# A helical minibinder against a GspG domain protein

The starting design was an 89-residue minibinder that lay with its third and fourth helices against the target, a type II secretion system protein GspG C-terminal domain-containing protein from Betaproteobacteria.

Target sequence: MVLMGAFLNRALFYQEQAEKTAMEQVAGSIQSALTLQYGQIITRGKPSDIDALEQDNPMNWMQKKPANYAGEFYDPMPLAVASGNWVFDLKSRELVYVLNNANYFKPGRDGKRWIRFRVTASREPSPLPSLQDAPPELTGLSFEPVEPYAWF

Starting binder sequence: SSRPVRNFRRARRLIKRFLKKNREEFPDVYDDAMDLLEEHEGADDADDAKEAGVKAVRLINRHAAKAKTERTADRLADLVADASEILEA

Co-folded model of the target and the binder:
């Protein structure tokens, strides 16, 4: 009985590790797809398309969507999404992963068992004094968590 | 009755009251949600009640995703949030 309980705890620990790894592999694939989209826009000379890319659903960039993508939702609650799935939140324009296993997860600011991701623009201000009132210049895009997450 | 069954009955009452009052604004949501809630009217154990509640909020939230205006989408999302809070009480 005691040995069987310890084995089950070990299996659940590694199951949750596998879930985290699988989620992060999908996030990495999205970052790779974003890099390609950004490069195509820069090559074609249509910088105005950057704003559209920033607001787009990142799953539209995937050649094949993950099997655990559940579609687009508007301002969802975790209960409305099957756990272990990605969804796109149409209100916030964020991609959301709802955890299936959250034993080693510390919820973020909203207290919920999910991780939100968005496209983030990198910008640098002009160094010239005569342009100090000019808006910062776009230098790149990345797909990253909305806030740092603590999972393990 | 068990707590999940009581919570489902309370969430069902909230959903039904909202949709009956606003049937003209949400006719498709009304039809779909009433059919689903009637299908699960006999949910009398914890597992059936939890499943029925999840199906109800998921159905309404997918309608919010299809709404033509942000006002309509926000009203349906608020209903989902209120119902979800009751279901998890």

On helix 3, the binder's V54 and V57 rested against the target's L79, with V57 also reaching A80. Binder N61 touched the target's F73 and A80 and hydrogen-bonded to the backbone of Y74, while binder A65 lay against the same phenylalanine.

On helix 4, the binder's A73 and D74 met the target's Y74, and the aspartate formed a hydrogen bond to that tyrosine and a salt bridge to the target's K91. Farther along, the binder's A81, S84, L87 and E88 covered the target's M77 and L79.

All structures and outcomes here come from a structure prediction model and its interface score, and none was confirmed by experiment. Each trial mutated the running best, initially the starting design, and was compared with it.

## Binder position 58 and the edges of the site

Trial 1, R58E, was predicted to be strongly deleterious. The binder's arginine had only grazed the target's A80, V81 and A82, yet with glutamate the model could no longer place the binder confidently. A long, positive side chain can donate hydrogen bonds to exposed backbone carbonyls, which a shorter, negative one cannot. That difference may have mattered more than the light contact suggested.

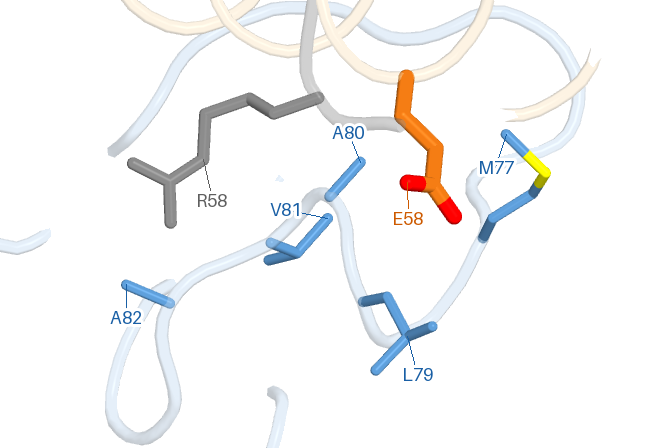
R58E beside the target's A80, V81 and A82, with the old side chain in gray, the new one in orange and target residues in blue. Only one of the repeated predictions is pictured each time, with dashes for its possible hydrogen bonds; the text counts only contacts that most of the models share.

Trial 2 combined R58M/R62F/D74I and was far inferior by the score. No reliable pose emerged. Binder R62 had made no lasting contact, but isoleucine could supply neither D74's hydrogen bond to the target's Y74 nor its salt bridge to K91. Since R58 was also removed, the loss could not be assigned to one mutation.

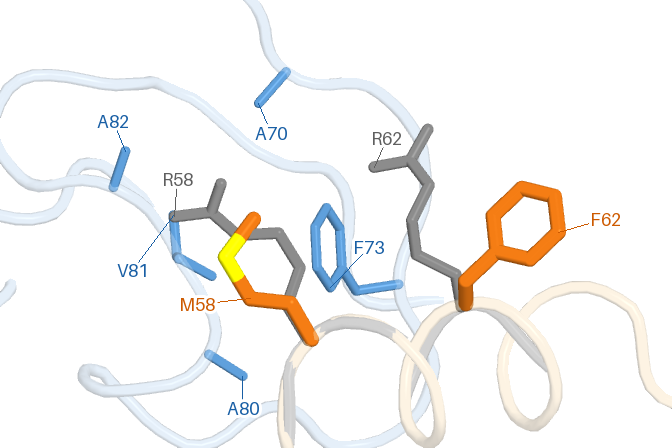
R58M and R62F laid onto the earlier design's pose, near the target's A70, F73, A80, V81 and A82.

In trial 3, R71K was predicted to be neutral, and the running best stood. Neither side chain at this helix 4 position held a contact with the target, and the exchange preserved the positive charge.

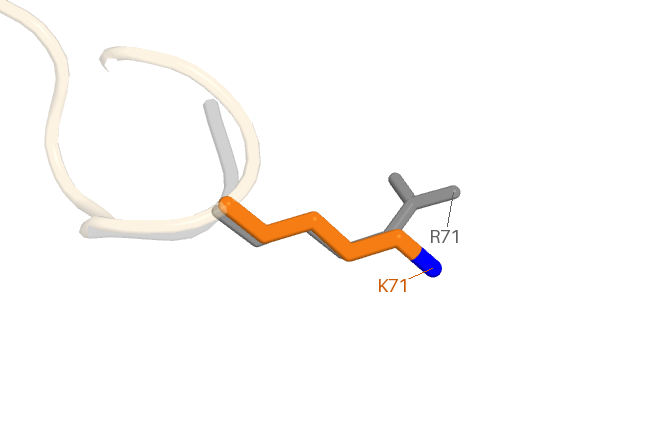
R71K, with no target residue close enough to be drawn.

For R58Y/A73L/E88H, in trial 4, the predicted effect was plainly negative. The binder's new tyrosine lay against the target's A70 and F73 and hydrogen-bonded to N85 and the backbone of A82. Binder L73 and H88 still met the target's Y74 and L79, respectively.

The pose shifted, however. Binder N61 gained a hydrogen bond to the backbone of the target's E72, and binder S84 and E85 reached the target's A80 and M77, respectively. Meanwhile, the binder's V54 and V57 left the target's L79, and binder A65 left the target's F73. The new contacts apparently did not repay the lost hydrophobic packing.

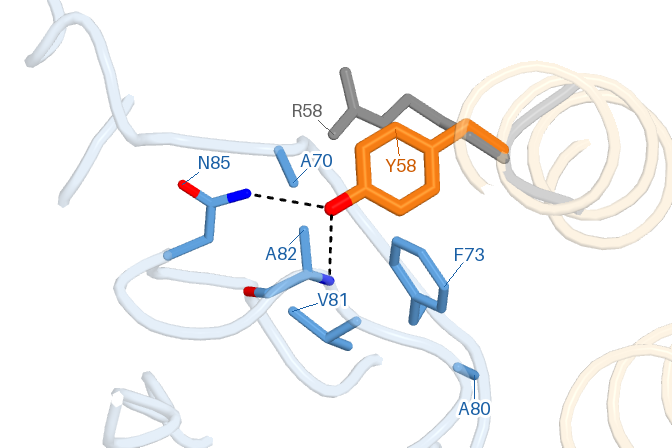
R58Y with the old binder laid onto the new pose, near the target's A70, F73, A82 and N85.

## Around the target's F73, Y74 and L79

Trial 5, A65E/A73I/E88D, was far inferior to the running best by the score. The original binder residues had touched the target's F73, Y74 and L79, respectively, and the variant had no dependable placement. It put a charge beside one aromatic ring, added bulk beside another and shortened a side chain next to leucine. Any of these could have contributed.

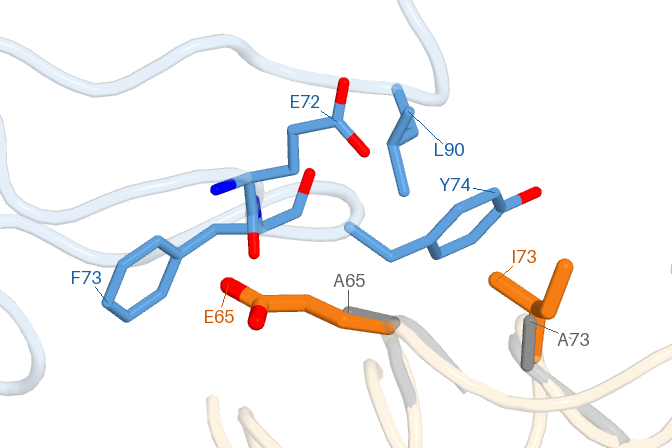
A65E and A73I laid onto the earlier design's pose, beside the target's E72, F73, Y74 and L90.

The predicted effect of R62K in trial 6 was negligible, so it was not carried forward. Although this position lay on helix 3 next to the binder's N61, neither arginine nor lysine engaged the target steadily. As at position 71, a conservative exchange outside the contact surface made little difference.

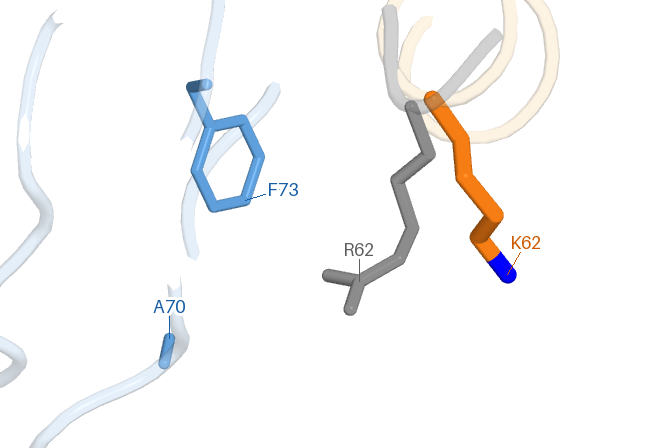
R62K near the target's A70 and F73.

Trial 7 introduced A64R/A65E/E70K, with a strongly negative predicted effect. Binder A64 and E70 had just brushed the target's Y74, and binder A65 had rested on F73. The pose became uncertain after the change. Two long, charged side chains in place of alanines may have been hard to accommodate beside the rings, though the charge reversal at position 70 could also have played a part.

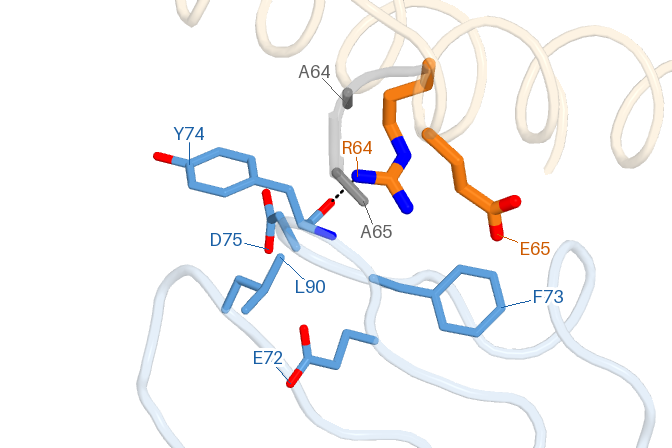
A65E and A64R near the target's E72, F73, Y74, D75 and L90.

E88D alone, in trial 8, was predicted to be highly deleterious. Binder E88 had leaned against the target's L79, whereas the aspartate variant yielded no trustworthy pose. Aspartate keeps the charge but offers one less methylene for packing and is less favorable in a helix, either of which might explain the result. This mutation could have been enough to account for trial 5, although that did not clear its two companions.

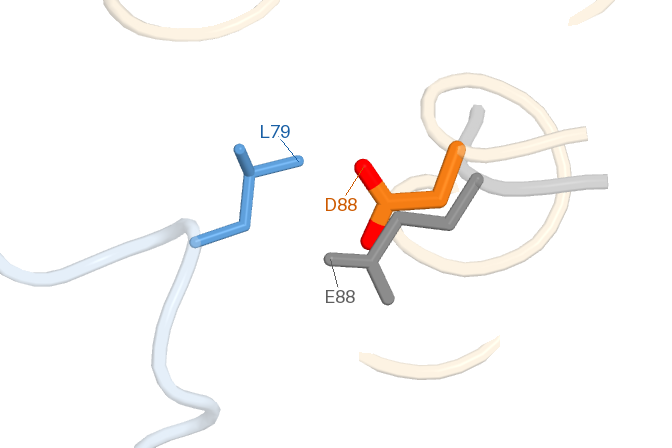
E88D beside the target's L79.

In trial 9, A65K proved far inferior by the score. The binder's alanine had met the target's F73, and with lysine the model found no convincing arrangement. Both glutamate combinations had fared similarly, but here position 65 was changed alone. A reasonable inference was that a long, charged side chain suited this spot poorly, since burying a charge against a nonpolar surface costs it its surrounding water.

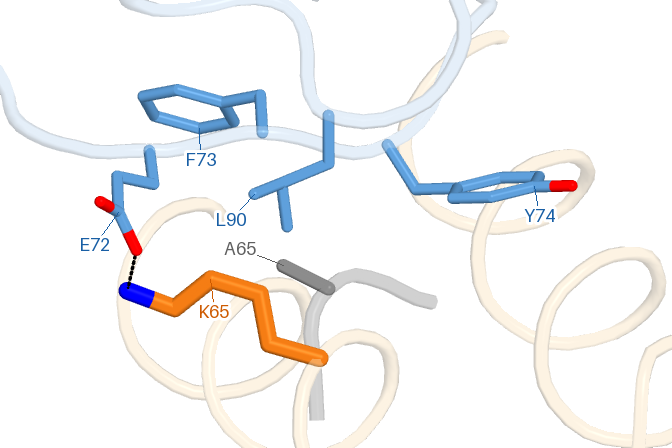
A65K near the target's E72, F73, Y74 and L90.

## The packing faces of helices 3 and 4

Trial 10, R58E/N61M/A73M, had a large negative predicted effect. No pose was assigned with confidence. Methionine at binder position 61 lacked the amide suited to bonding with the backbone of the target's Y74, and methionine at position 73 added bulk beside that tyrosine. R58E had already been strongly deleterious alone, however, so the trial said little about either methionine.

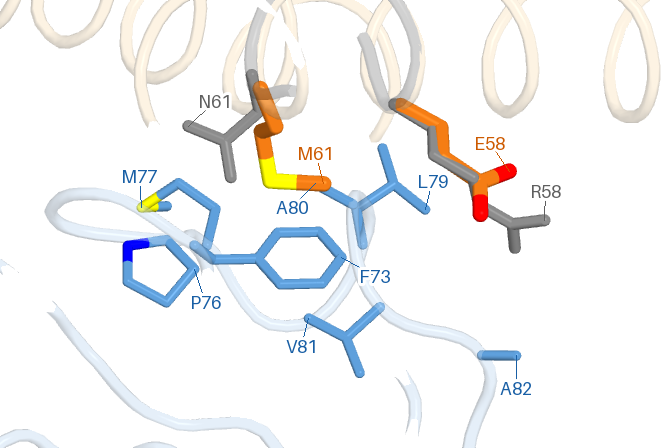
N61M and R58E laid onto the earlier design's pose, near the target's F73, P76, M77, L79, A80 and V81.

Trial 11, V57A/T69S/A83V, was plainly superior by the score and became the running best. Binder V57 had pressed against the target's L79 and A80, whereas alanine only skimmed A80. Position 69, in a binder loop, and position 83, on helix 4, made no persistent target contact before or after.

Elsewhere, the binder's A64 and A77 now lay against the target's Y74. The smaller residue at position 57 may have let the helices settle closer to that ring, but the indirect effects of the other two mutations could not be separated from it. All three were carried forward.

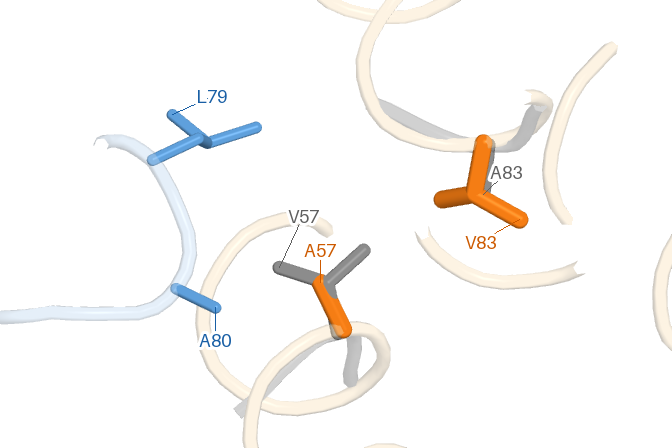
V57A and A83V, with the target's L79 and A80.

A73F, in trial 12, was predicted to be severely deleterious. The binder's alanine had sat against the target's Y74, and the phenylalanine variant could not be positioned reliably. Pairing two aromatic rings can be favorable, but it requires room that was probably lacking here. Leucine had kept this contact in trial 4, though only in a shifted, inferior design.

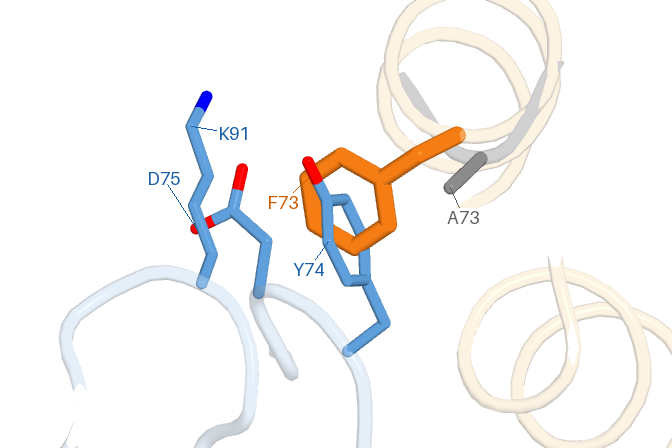
A73F laid onto the earlier design's pose, near the target's Y74, D75 and K91.

With N61Y in trial 13, the predicted effect was sharply negative. Binder N61 had touched the target's F73 while hydrogen-bonding to the backbone of Y74, and its replacement left the pose unresolved. Tyrosine carries its polar group much farther from the helix, so it probably could not reproduce that short link and may have crowded the site.

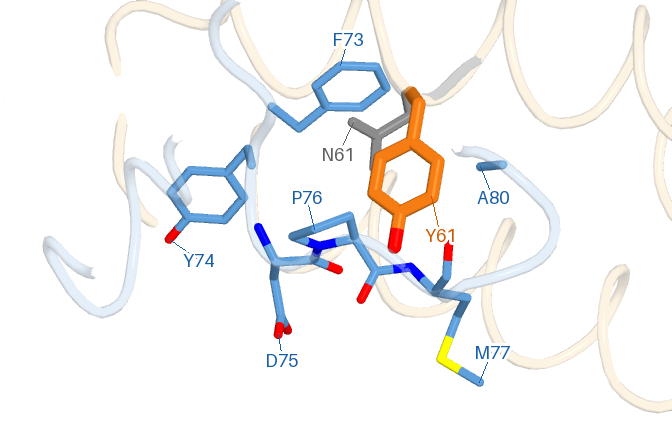
N61Y laid onto the earlier design's pose, among the target's F73, Y74, D75, P76, M77 and A80.

Trial 14, A64E, came out far inferior by the score. Binder A64 had been in contact with the target's Y74 since trial 11, and glutamate gave no credible pose. Repulsion from the target's nearby D75 was possible, but the combination containing arginine here had also lost its pose. Limited space was an explanation consistent with both.

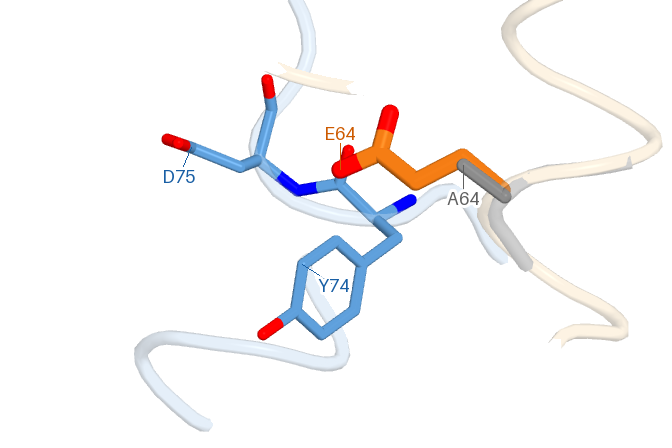
A64E laid onto the earlier design's pose, beside the target's Y74 and D75.

## Nonpolar contacts along the interface

In trial 15, V54L was predicted to be strongly deleterious. Leucine touched the target's L79 just as valine had, but a hydrogen bond that binder R58 made to the backbone of the target's A80 in the running best disappeared. The longer side chain may have nudged helix 3 enough to break that bond one turn away. Preserving the local contact had not preserved the whole interface.

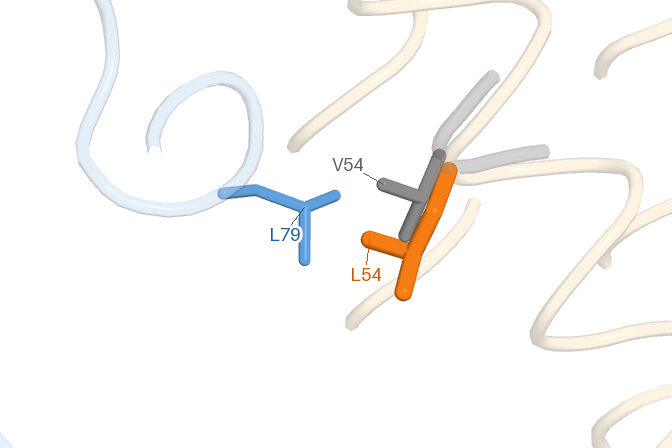
V54L beside the target's L79.

Trial 16, A65V, was predicted to be strongly beneficial and became the running best. Where the binder's alanine had reached only the target's F73, valine contacted F73, Y74 and L90. Its two methyl groups appear to have filled a small hydrophobic hollow. This reading also fitted the lysine and glutamate variants: there was room for a compact nonpolar side chain, but apparently not for a long, charged one.

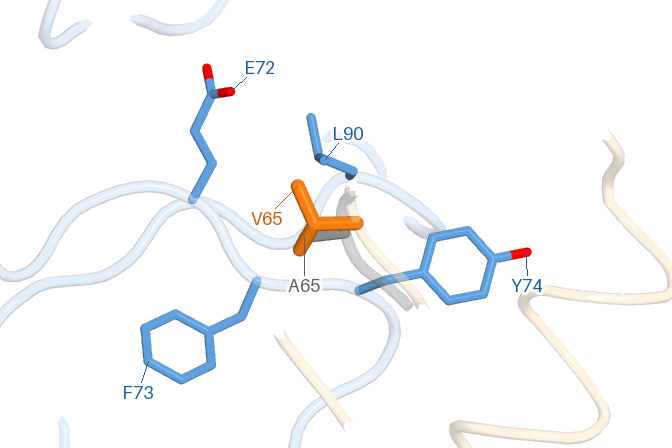
A65V among the target's E72, F73, Y74 and L90.

For A77V in trial 17, the predicted effect was heavily negative. Binder A77 had fitted against the target's Y74 and D75, and valine left the model without a secure pose. The same substitution that helped at position 65 probably met a space that alanine already filled.

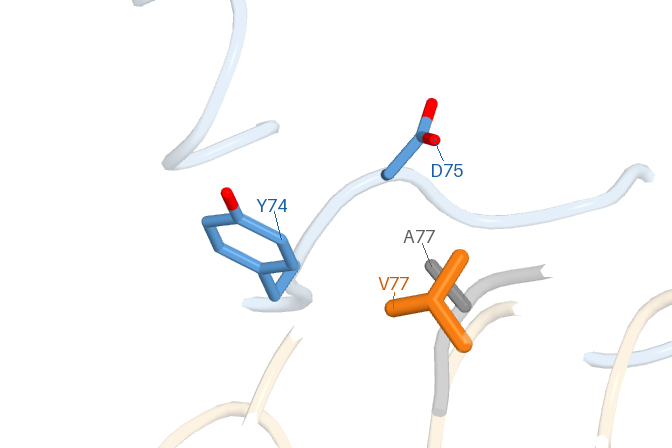
A77V beside the target's Y74 and D75.

Trial 18, A64L/E70L/A81V, was far inferior by the score. Binder A64 had rested on the target's Y74, E70 had lightly touched it, and binder A81 had met the target's M77. The more hydrophobic variant had no well-defined pose. Crowding at position 64 would agree with the arginine and glutamate variants, but none of these three mutations was tested alone.

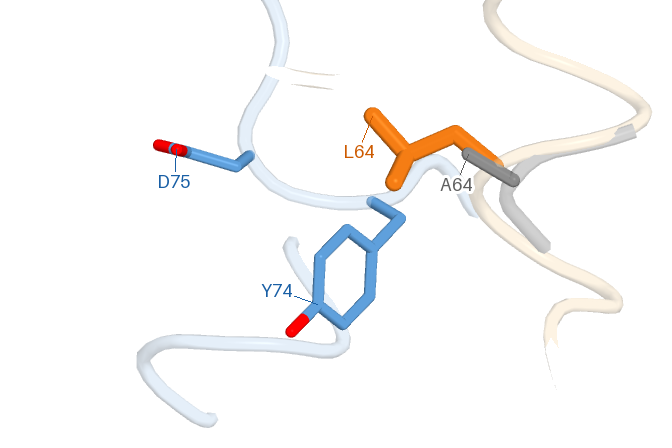
A64L laid onto the earlier design's pose, beside the target's Y74 and D75.

## What the target asks of a binder

The best design overall came from trial 16 and carried V57A/A65V/T69S/A83V. It was far superior to the start by the score, and its interface was predicted with confidence.

Final binder sequence: SSRPVRNFRRARRLIKRFLKKNREEFPDVYDDAMDLLEEHEGADDADDAKEAGVKAARLINRHAVKAKSERTADRLADLVADVSEILEA

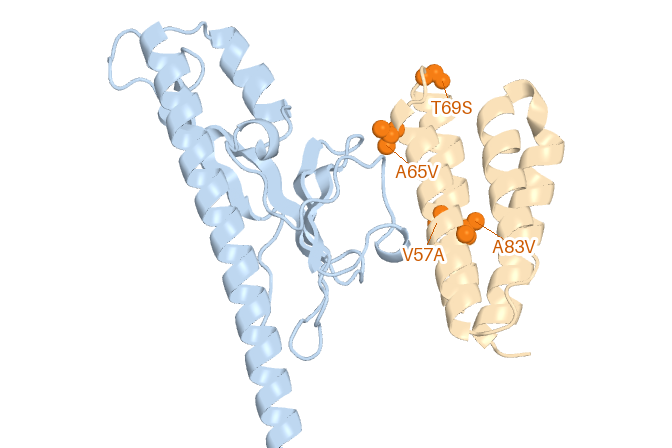
The whole final complex, with the target in pale blue, the binder in pale orange and the side chains that differ from the start as orange spheres.

The predictions favor a close fit around the target's F73 and Y74. Binder position 65 did best with valine, which also reached the target's L90, while positions 64, 73 and 77 favored alanine against the tyrosine. Around the target's M77 and L79, the final design kept binder V54, A81, S84 and L87. Alanine at position 57 was favored only as part of a combination with S69 and V83.

The modelled polar anchors were binder R58 to the backbone of the target's A80, binder N61 to the backbone of Y74, and binder D74 to the target's Y74 and K91. Single mutations supported keeping the first two, while the third was changed only in combination. Binder D78 remained close to the target's D75, a pairing of like charges that no trial examined.

The predictions argue against long, charged side chains at binder positions 64 and 65, extra bulk at 54, 61, 73 and 77, a charge reversal at 58, and shortening E88 to aspartate. They favor adding nonpolar volume only where the target leaves room and the existing hydrogen bonds survive.